User: What is the target, and where is its binding site?

Expert: It is the LytTR-type DNA-binding domain of LytR, a Staphylococcus aureus transcriptional regulator. The site spans strands, adjoining loops and a helix arginine.

User: Here is the target: LPVEIDDKIHMLKQQNIIGIGTHNGITTIHTTNHKYETTEPLNRYEKRLNPTYFIRIHRSYIINTKHIKEVQQWFNYTYMVILTNGVKMQVGRSFMKDFKASIGL

And the starting antibody Fv: VH: QVQLVQSGAEVKKPGASVKVSCKAFGYTLDHSTVHWVRQAPGQGLEWVGWIIFDEGDTNYAQKFQGRVTMTRDTSISTAYMELSRLRSDDTAVYYCARRHEMNIKDIIWGQGTMVTVSS VL: DIQMTQSPSSVSASVGDRVTIACRASESVSNLLNWYQQRPGKAPQLLIYAATSLQSGVPSRFSGSGSGTDFTLTINSLQPEDFATYYCQQIYGEPNTFGGGTKLEIK

Predicted structure:
């Protein structure tokens, strides 16, 4: 996965990507070793990631299903995903059906 | 200092509509839901519905379905609740409350808007 | 809808007393239950979130317990400023129903 930061292109191995979140125009890519911050939109990374392992669970979040640590009930009939790095990401209400199917719930 | 400021008190006749605004200051409403809760005089709190601020998706309590419309304007950090076909038992203080999607403790209430429905 | 049954509906107590307020859900809401304090003419204020966690700035004499269907708010050593109405709210399901409230009156 190519990621451009400060005129450099970082080649990230997808197996090391835990999850990707966007807040206030900043996209953070969480990996097993480091986190990377970019200004690229989330859907650009969604198109490039292997859909076998990566799912979009929220307008702001993509996760690697291999890095799910725990799934907890969350408010308003949703789930919260806790990733292996401790990061928490809500499953958006409109994403719940596809999320459940992808993890066998 | 963060706060939600609601529009002023309204007096309406039965059959009319009211639109209450809820504007955020010192705080953005992104990654938040805005909830509307009402309280008739001397009564408890009643949940009306919510709007996902970023997406505009809504959910209303069944009691209000067909009479309430919740909207928002992201450019001015403002949410709205419109209630139509008003009846005297719609007389209440209407509160907005903002809850962050990931932080349960991060909730802020507006000051309330008194809506009085009388002939 | 998830029904929230709150008891008692009112309580009269003296400064220094211990007060316990109960809230029961008609089905499990996990720990997704909040407690609010509402003073006359004011918006509700969050006291306890996630059943047991104290909001910032709330005195330690307030505590919450329970999970699933049975929840309790306890006020130890009641103070004059605690005169208010208290509400539970489940935030697991929709609608996010409130309990009926408990009015705390100081003798």
């Amino acid at each position: 996965l190519p990621v451009e930061i400060d005129d450099k292109i970082h080649m990230l191995k997808q197996q090391n990507i835990i999850g990707i979140g966007t807040h206030n125009g900043i996209t953070t890519i969480h990996t097993t070793n480091h986190k990377y911050e970019t200004t690229e939109p989330l859907n650009r990374y969604e198109k490039r990631l292997n859909p076998t392992y990566f799912i979009r669970i929220h307008r702001s979040y993509i996760i690697n299903t291999k890095h799910i640590k725990e799934v907890q009930q969350w408010f308003n009939y949703t789930y919260m995903v806790i990733l292996t790095n401790g990061v928490k990401m809500q499953v958006g209400r409109s994403f719940m059906k596809d999320f459940k199917a992808s993890i066998g719930l | 200092q963060v706060q939600l400021v609601q529009s002023g008190a309204e007096v309406k006749k039965p059959g009319a509509s009211v639109k209450v605004s809820c504007k955020a200051f010192g705080y953005t409403l992104d990654h938040s839901t805005v909830h509307w809760v009402r309280q008739a005089p001397g009564q408890g709190l009643e949940w009306v519905g919510w709007i996902i601020f970023d997406e505009g998706d809504t959910n209303y309590a069944q009691k209000f379905q067909g009479r309430v419309t919740m909207t928002r304007d992201t450019s001015i950090s403002t949410a709205y609740m419109e209630l139509s076909r008003l009846r005297s038992d719609d007389t209440a203080v209407y509160y907005c409350a903002r809850r962050h999607e990931m932080n349960i403790k991060d909730i802020i209430w507006g000051q309330g808007t008194m809506v009085t429905v009388s002939s | 809808d998830i029904q929230m049954t709150q008891s008692p509906s009112s309580v009269s107590a003296s400064v220094g007393d211990r007060v316990t307020i109960a809230c029961r859900a008609s089905e499990s809401v996990s720990n997704l239950l909040n407690w609010y304090q509402q003073r006359p003419g004011k918006a509700p204020q969050l006291l306890i979130y996630a059943a047991t966690s104290l909001q910032s700035g709330v005195p330690s004499r307030f505590s919450g317990s329970g999970s699933g269907t049975d929840f309790t708010l306890t006020i130890n050593s009641l103070q004059p400023e605690d005169f208010a109405t208290y509400y539970c709210q489940q935030i697991y399901g929709e609608p996010n129903t409130f309990g009926g409230g408990t009015k705390l009156e100081i003798k």

How should I read the results?

Expert: All structures and outcomes come from computational prediction, not from an assay. Numbering is sequential along each chain. Binder residues are marked VH or VL; all others are the target's.

User: What does VH p.Asp57Glu / VL p.Glu94Asp do in the first round?

Expert: VH Asp57 has no stable contact, while VL Glu94 hydrogen-bonds to Asn76, lies against Tyr77 and salt-bridges Arg93. Predicted binding is about unchanged, so the start remains the parent, the design to beat. VL Asp94 keeps those contacts, and VH Glu57 reaches Arg93 without evident benefit.

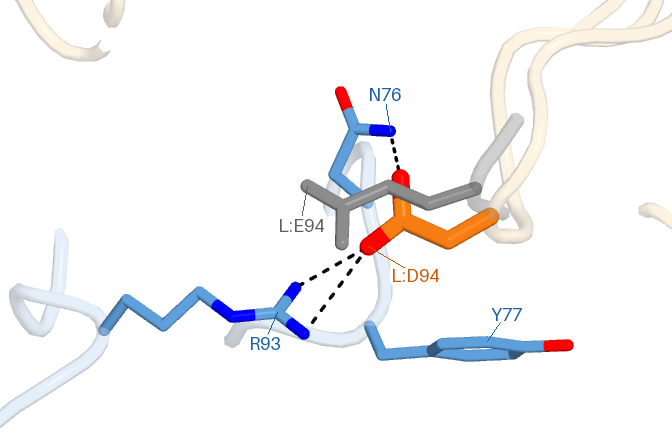
VL p.Glu94Asp (old side chain gray, new orange) is shown with target Asn76, Tyr77 and Arg93 (blue). Each close-up shows one of several predicted models, with close polar atoms joined by dashes; the description keeps to bonds found in a majority of the models.

User: And VL p.Ser30Tyr / VL p.Glu94Asp?

Expert: VL Ser30 only grazes Gln73; VL Glu94 engages Asn76, Tyr77 and Arg93. The modelled interface improves, making this the parent. VL Tyr30 rests against Gln73, plausibly burying more surface, and VL Asp94 keeps the salt bridge. Neither mutation is tested alone.

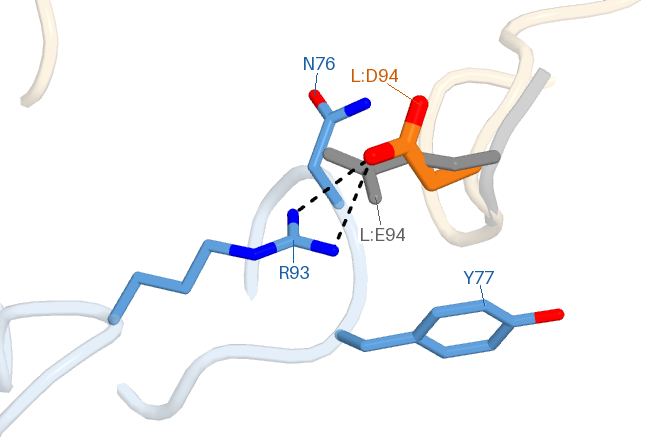
VL p.Glu94Asp appears with target Asn76, Tyr77 and Arg93.

User: What about VL p.Tyr30Thr / VL p.Asp94Tyr?

Expert: The tyrosine covers Gln73, and the aspartate bonds with Asn76 and Arg93. This is a far poorer predicted binder, with no reliable pose. Losing both packing and charge may be responsible.

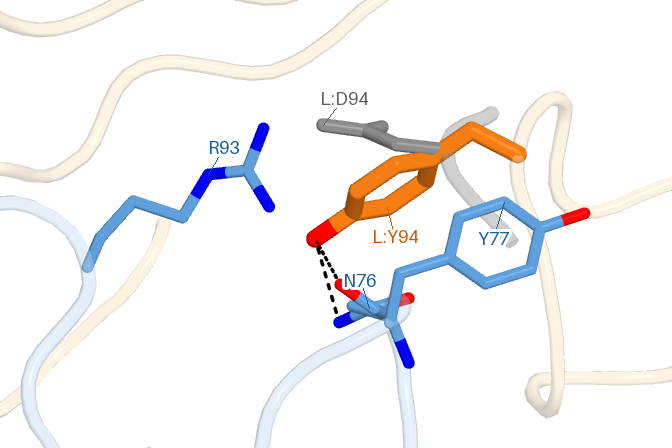
VL p.Asp94Tyr appears with target Asn76, Tyr77 and Arg93.

User: VL p.Asp94Gln by itself?

Expert: This replaces the acid facing Asn76 and Arg93, and is predicted to bind worse. Glutamine hydrogen-bonds to the Asn76 backbone but cannot form a salt bridge. VH Asp57 picks up Arg93, apparently without compensating.

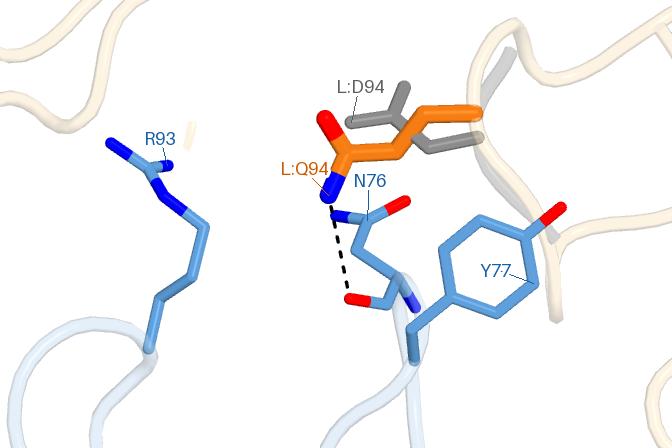
VL p.Asp94Gln appears with target Asn76, Tyr77 and Arg93.

User: How does VH p.His31Asp / VH p.Glu101Leu fare?

Expert: VH His31 hydrogen-bonds to His23, and VH Glu101 to His58 and Tyr61. The pair is computed to be unfavorable. Its placement is uncertain, though leucine's inability to make those bonds may contribute.

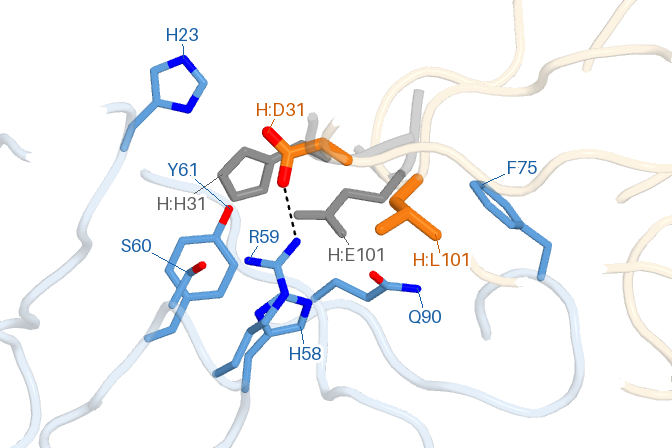
VH p.His31Asp / VH p.Glu101Leu appears with target His23, His58 and Tyr61.

User: And VL p.Asp94Val?

Expert: The aspartate's polar partners are again Asn76 and Arg93. The variant is predicted to bind more weakly. No dependable pose emerges, but a nonpolar side chain presumably satisfies neither partner.

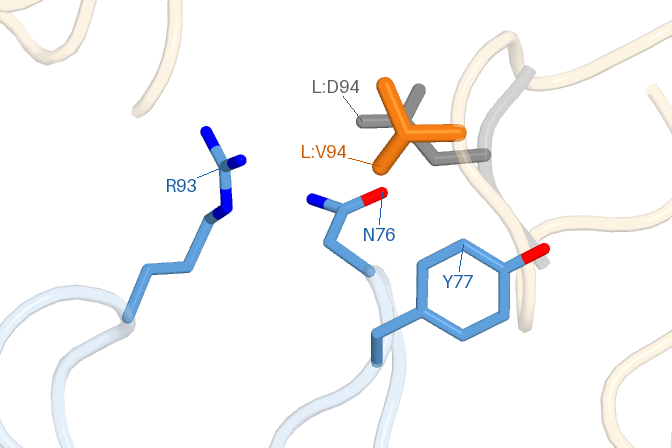
VL p.Asp94Val appears with target Asn76, Tyr77 and Arg93.

User: What of VH p.Arg99Pro / VH p.Met102Gly / VH p.Ile104Met?

Expert: In CDR-H3, the arginine contacts Phe75 and Asn76, the methionine Met80 and Lys88 through Gln90, and the isoleucine Phe75. The modelled interface deteriorates sharply, leaving contacts unresolved. Proline and glycine may distort the loop as well as remove packing.

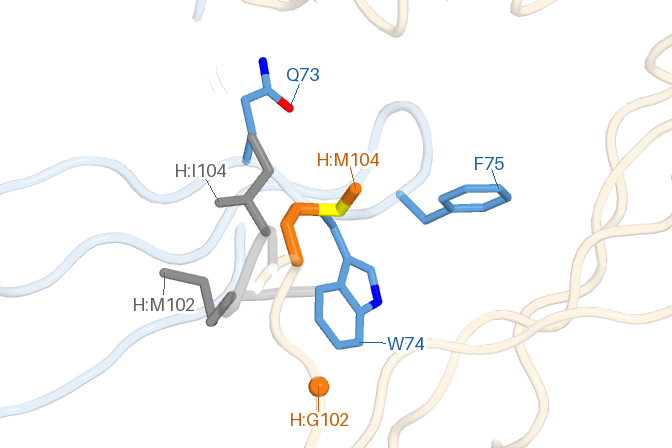
VH p.Met102Gly / VH p.Ile104Met appears with target Gln73, Trp74 and Phe75, the old binder overlaid on the new pose.

User: And VH p.Trp50Gln / VH p.Asp57Glu / VH p.Asn103Asp?

Expert: VH Trp50 leans on Arg93; the other two lack steady partners. The combination is predicted to bind better and becomes the parent. VH Glu57 salt-bridges Arg93, probably helped by its length, while VH Gln50 and VH Asp103 only brush the target. Credit cannot be divided, and the same bridge accompanies no gain in round one.

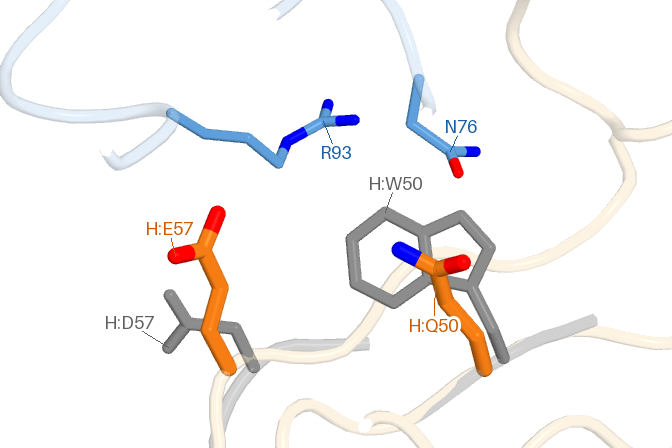
VH p.Trp50Gln / VH p.Asp57Glu appears with target Asn76 and Arg93.

User: What does VH p.Asp54His do?

Expert: This CDR-H2 aspartate has no consistent contact in the parent. Predicted binding stays level, and the parent stands. Histidine settles against Arg59, seemingly adding little.

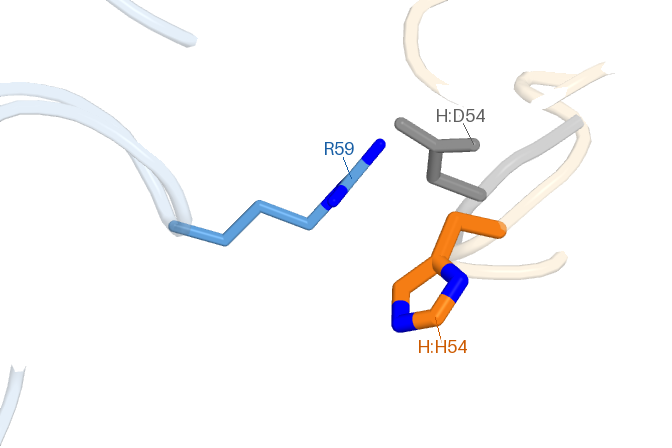
VH p.Asp54His appears with target Arg59.

User: How about VL p.Tyr92Phe / VL p.Gly93Ser?

Expert: In CDR-L3, the tyrosine touches Gln73 and Tyr77 and pairs backbone to backbone with Asn76 and Tyr77, which the glycine skims. The variant is predicted to bind far worse and cannot be placed confidently. The hydroxyl may matter, or the pairing may need glycine's flexibility.

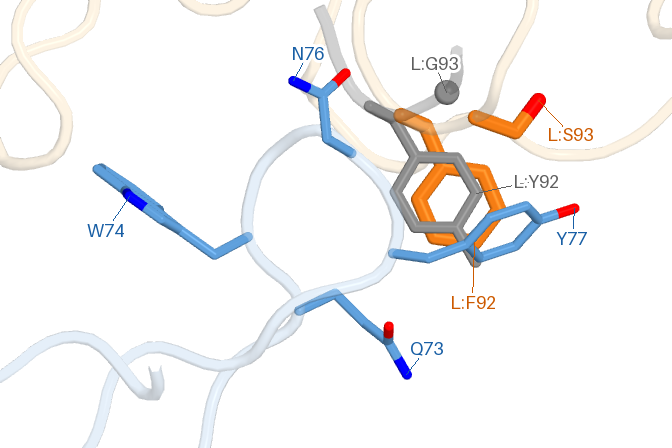
VL p.Tyr92Phe / VL p.Gly93Ser appears with target Gln73, Trp74, Asn76 and Tyr77.

User: And VH p.Met102Leu?

Expert: Methionine lies across Met80, Lys88, Met89 and Gln90. The variant is predicted to bind more tightly and is the new parent. Leucine keeps all but Met80; being less flexible, it may fit this strand surface at a lower entropic cost.

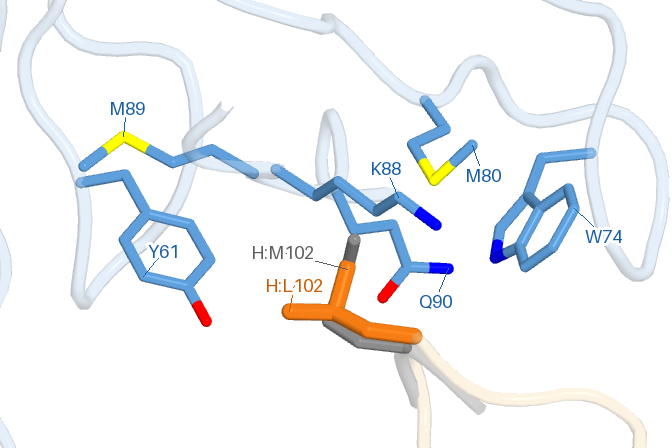
VH p.Met102Leu appears with target Met80, Lys88, Met89 and Gln90.

User: What about VH p.His31Arg / VL p.Tyr30Leu?

Expert: VH His31 now touches His23 and hydrogen-bonds to Tyr61 and the Thr22 backbone; VL Tyr30 meets Gln73. The result is a poorer predicted binder. Leucine still reaches Gln73, but arginine loses the Thr22 bond, and the VH Glu57 salt bridge disappears. Either mutation could be responsible.

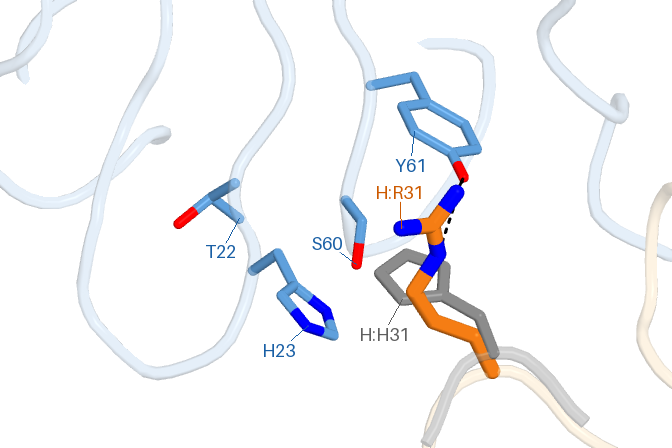
VH p.His31Arg appears with target Thr22, His23 and Tyr61.

User: And VH p.His31Leu / VH p.Leu102Phe / VL p.Asp94Trp?

Expert: The histidine contacts Thr22, His23 and Tyr61, the leucine Lys88 through Gln90, and the aspartate Asn76, Tyr77 and Arg93. This set is computed to be strongly unfavorable. VH Leu31 and VL Trp94 offer packing without polar bonds, and VH Phe102 shifts toward His58 and Tyr61. Hydrophobic bulk seems a poor substitute here.

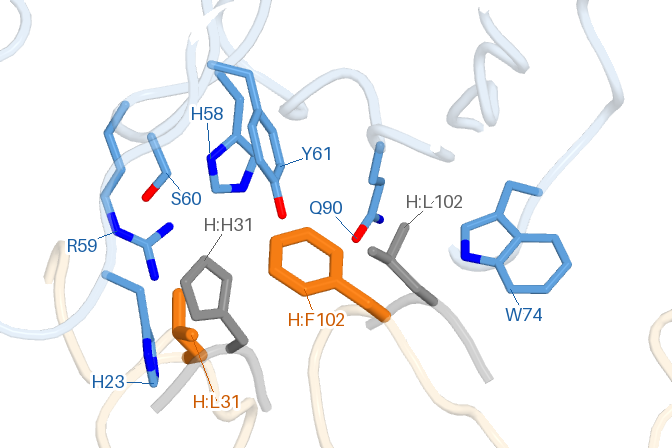
VH p.His31Leu / VH p.Leu102Phe appears with target His23, His58, Tyr61 and Gln90.

User: How does VH p.Asp30His / VL p.Tyr30Leu fare?

Expert: VH Asp30 hydrogen-bonds to His23, and VL Tyr30 rests on Gln73. The modelled interface deteriorates. VH His30 merely grazes Asn24, while VL Leu30 retains Gln73. The lost bond may matter, as may the lost ring, which round twelve also removes.

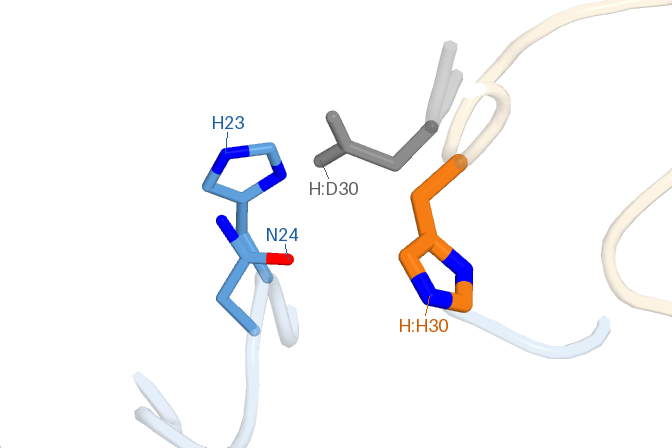
VH p.Asp30His appears with target His23 and Asn24.

User: What of VH p.Asp30Thr / VH p.His31Asp / VL p.Ile91Ala?

Expert: The CDR-H1 pair engages Thr22, His23 and Tyr61; VL Ile91 meets Phe75 and the Asn76 backbone. Predicted binding is similar, so the parent stays. VH Thr30 bonds to Asn24, VH Asp31 to His23 and Arg59, and alanine preserves the isoleucine's contacts. New salt bridges to Arg59 may offset losses at Tyr61 and Arg93.

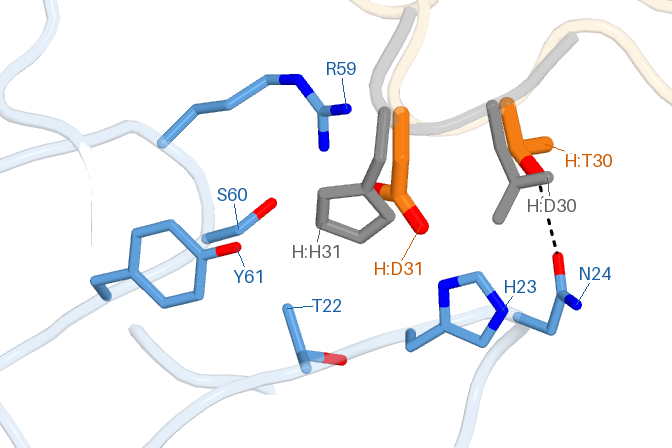
VH p.Asp30Thr / VH p.His31Asp appears with target His23, Asn24, Arg59 and Tyr61.

User: And VH p.Glu55Ser / VH p.Glu101Asn?

Expert: VH Glu55 lies against Arg59, and VH Glu101 bonds to His58 and Tyr61. This variant is predicted to bind more weakly. Serine still touches Arg59, but asparagine keeps only a backbone bond to Trp74, perhaps because it is shorter and uncharged.

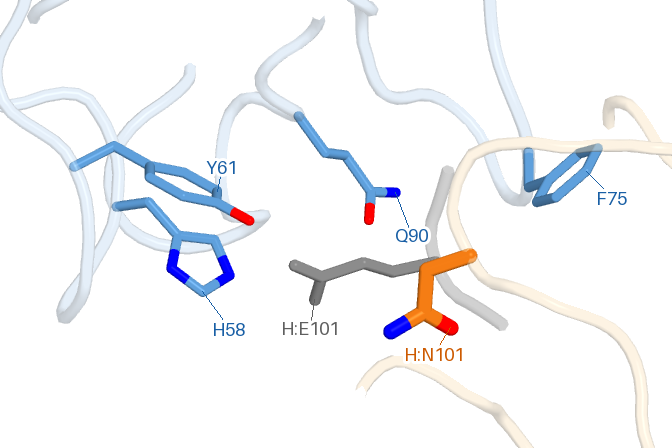
VH p.Glu101Asn appears with target His58, Tyr61, Phe75 and Gln90.

User: VH p.Glu101Leu by itself?

Expert: This removes the same carboxylate from His58 and Tyr61, and is predicted to bind far worse. The Trp74 backbone bond survives, but the side-chain bonds vanish, along with CDR-H1 hydrogen bonds. The glutamate probably anchors a wider polar network.

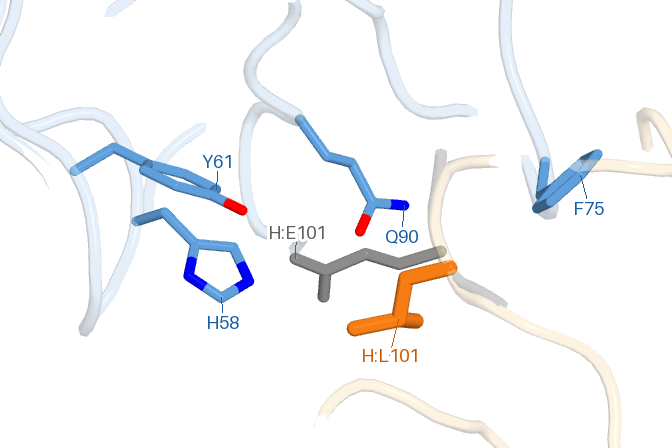
VH p.Glu101Leu appears with target His58, Tyr61, Phe75 and Gln90.

User: Which design is best overall?

Expert: The parent from round eleven, carrying VH p.Trp50Gln / VH p.Asp57Glu / VH p.Met102Leu / VH p.Asn103Asp / VL p.Ser30Tyr / VL p.Glu94Asp. It is a far better predicted binder than the start, with an interface modelled at moderate confidence.

Its sequence is: VH: QVQLVQSGAEVKKPGASVKVSCKAFGYTLDHSTVHWVRQAPGQGLEWVGQIIFDEGETNYAQKFQGRVTMTRDTSISTAYMELSRLRSDDTAVYYCARRHELDIKDIIWGQGTMVTVSS VL: DIQMTQSPSSVSASVGDRVTIACRASESVYNLLNWYQQRPGKAPQLLIYAATSLQSGVPSRFSGSGSGTDFTLTINSLQPEDFATYYCQQIYGDPNTFGGGTKLEIK

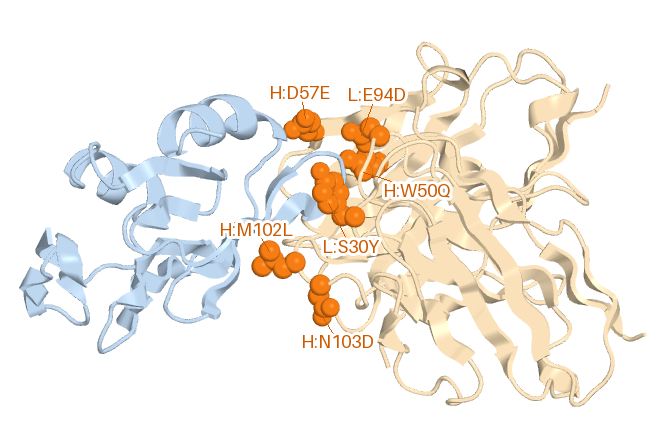
The final complex shows the target in pale blue and the binder in pale orange, with side chains differing from the start as orange spheres.

User: So what does this target want from a binder?

Expert: The predictions most clearly favor two acids and an aliphatic side chain: VH Glu101 for His58 and Tyr61, VL Asp94 for Asn76 and Arg93, and VH Leu102 against Lys88 through Gln90.

Combined mutations give less direct support for VL Tyr30 on Gln73, VH Glu57 near Arg93, and VH Arg99 and VH Ile104 around Phe75. VH positions 30 and 31 seem to need hydrogen-bonding side chains near His23, with more than one arrangement tolerated.

The predictions disfavor neutral or hydrophobic replacements for the two main acids, proline and glycine introduced together into CDR-H3, and disturbing VL Tyr92 and VL Gly93 where CDR-L3 pairs with the target's backbone.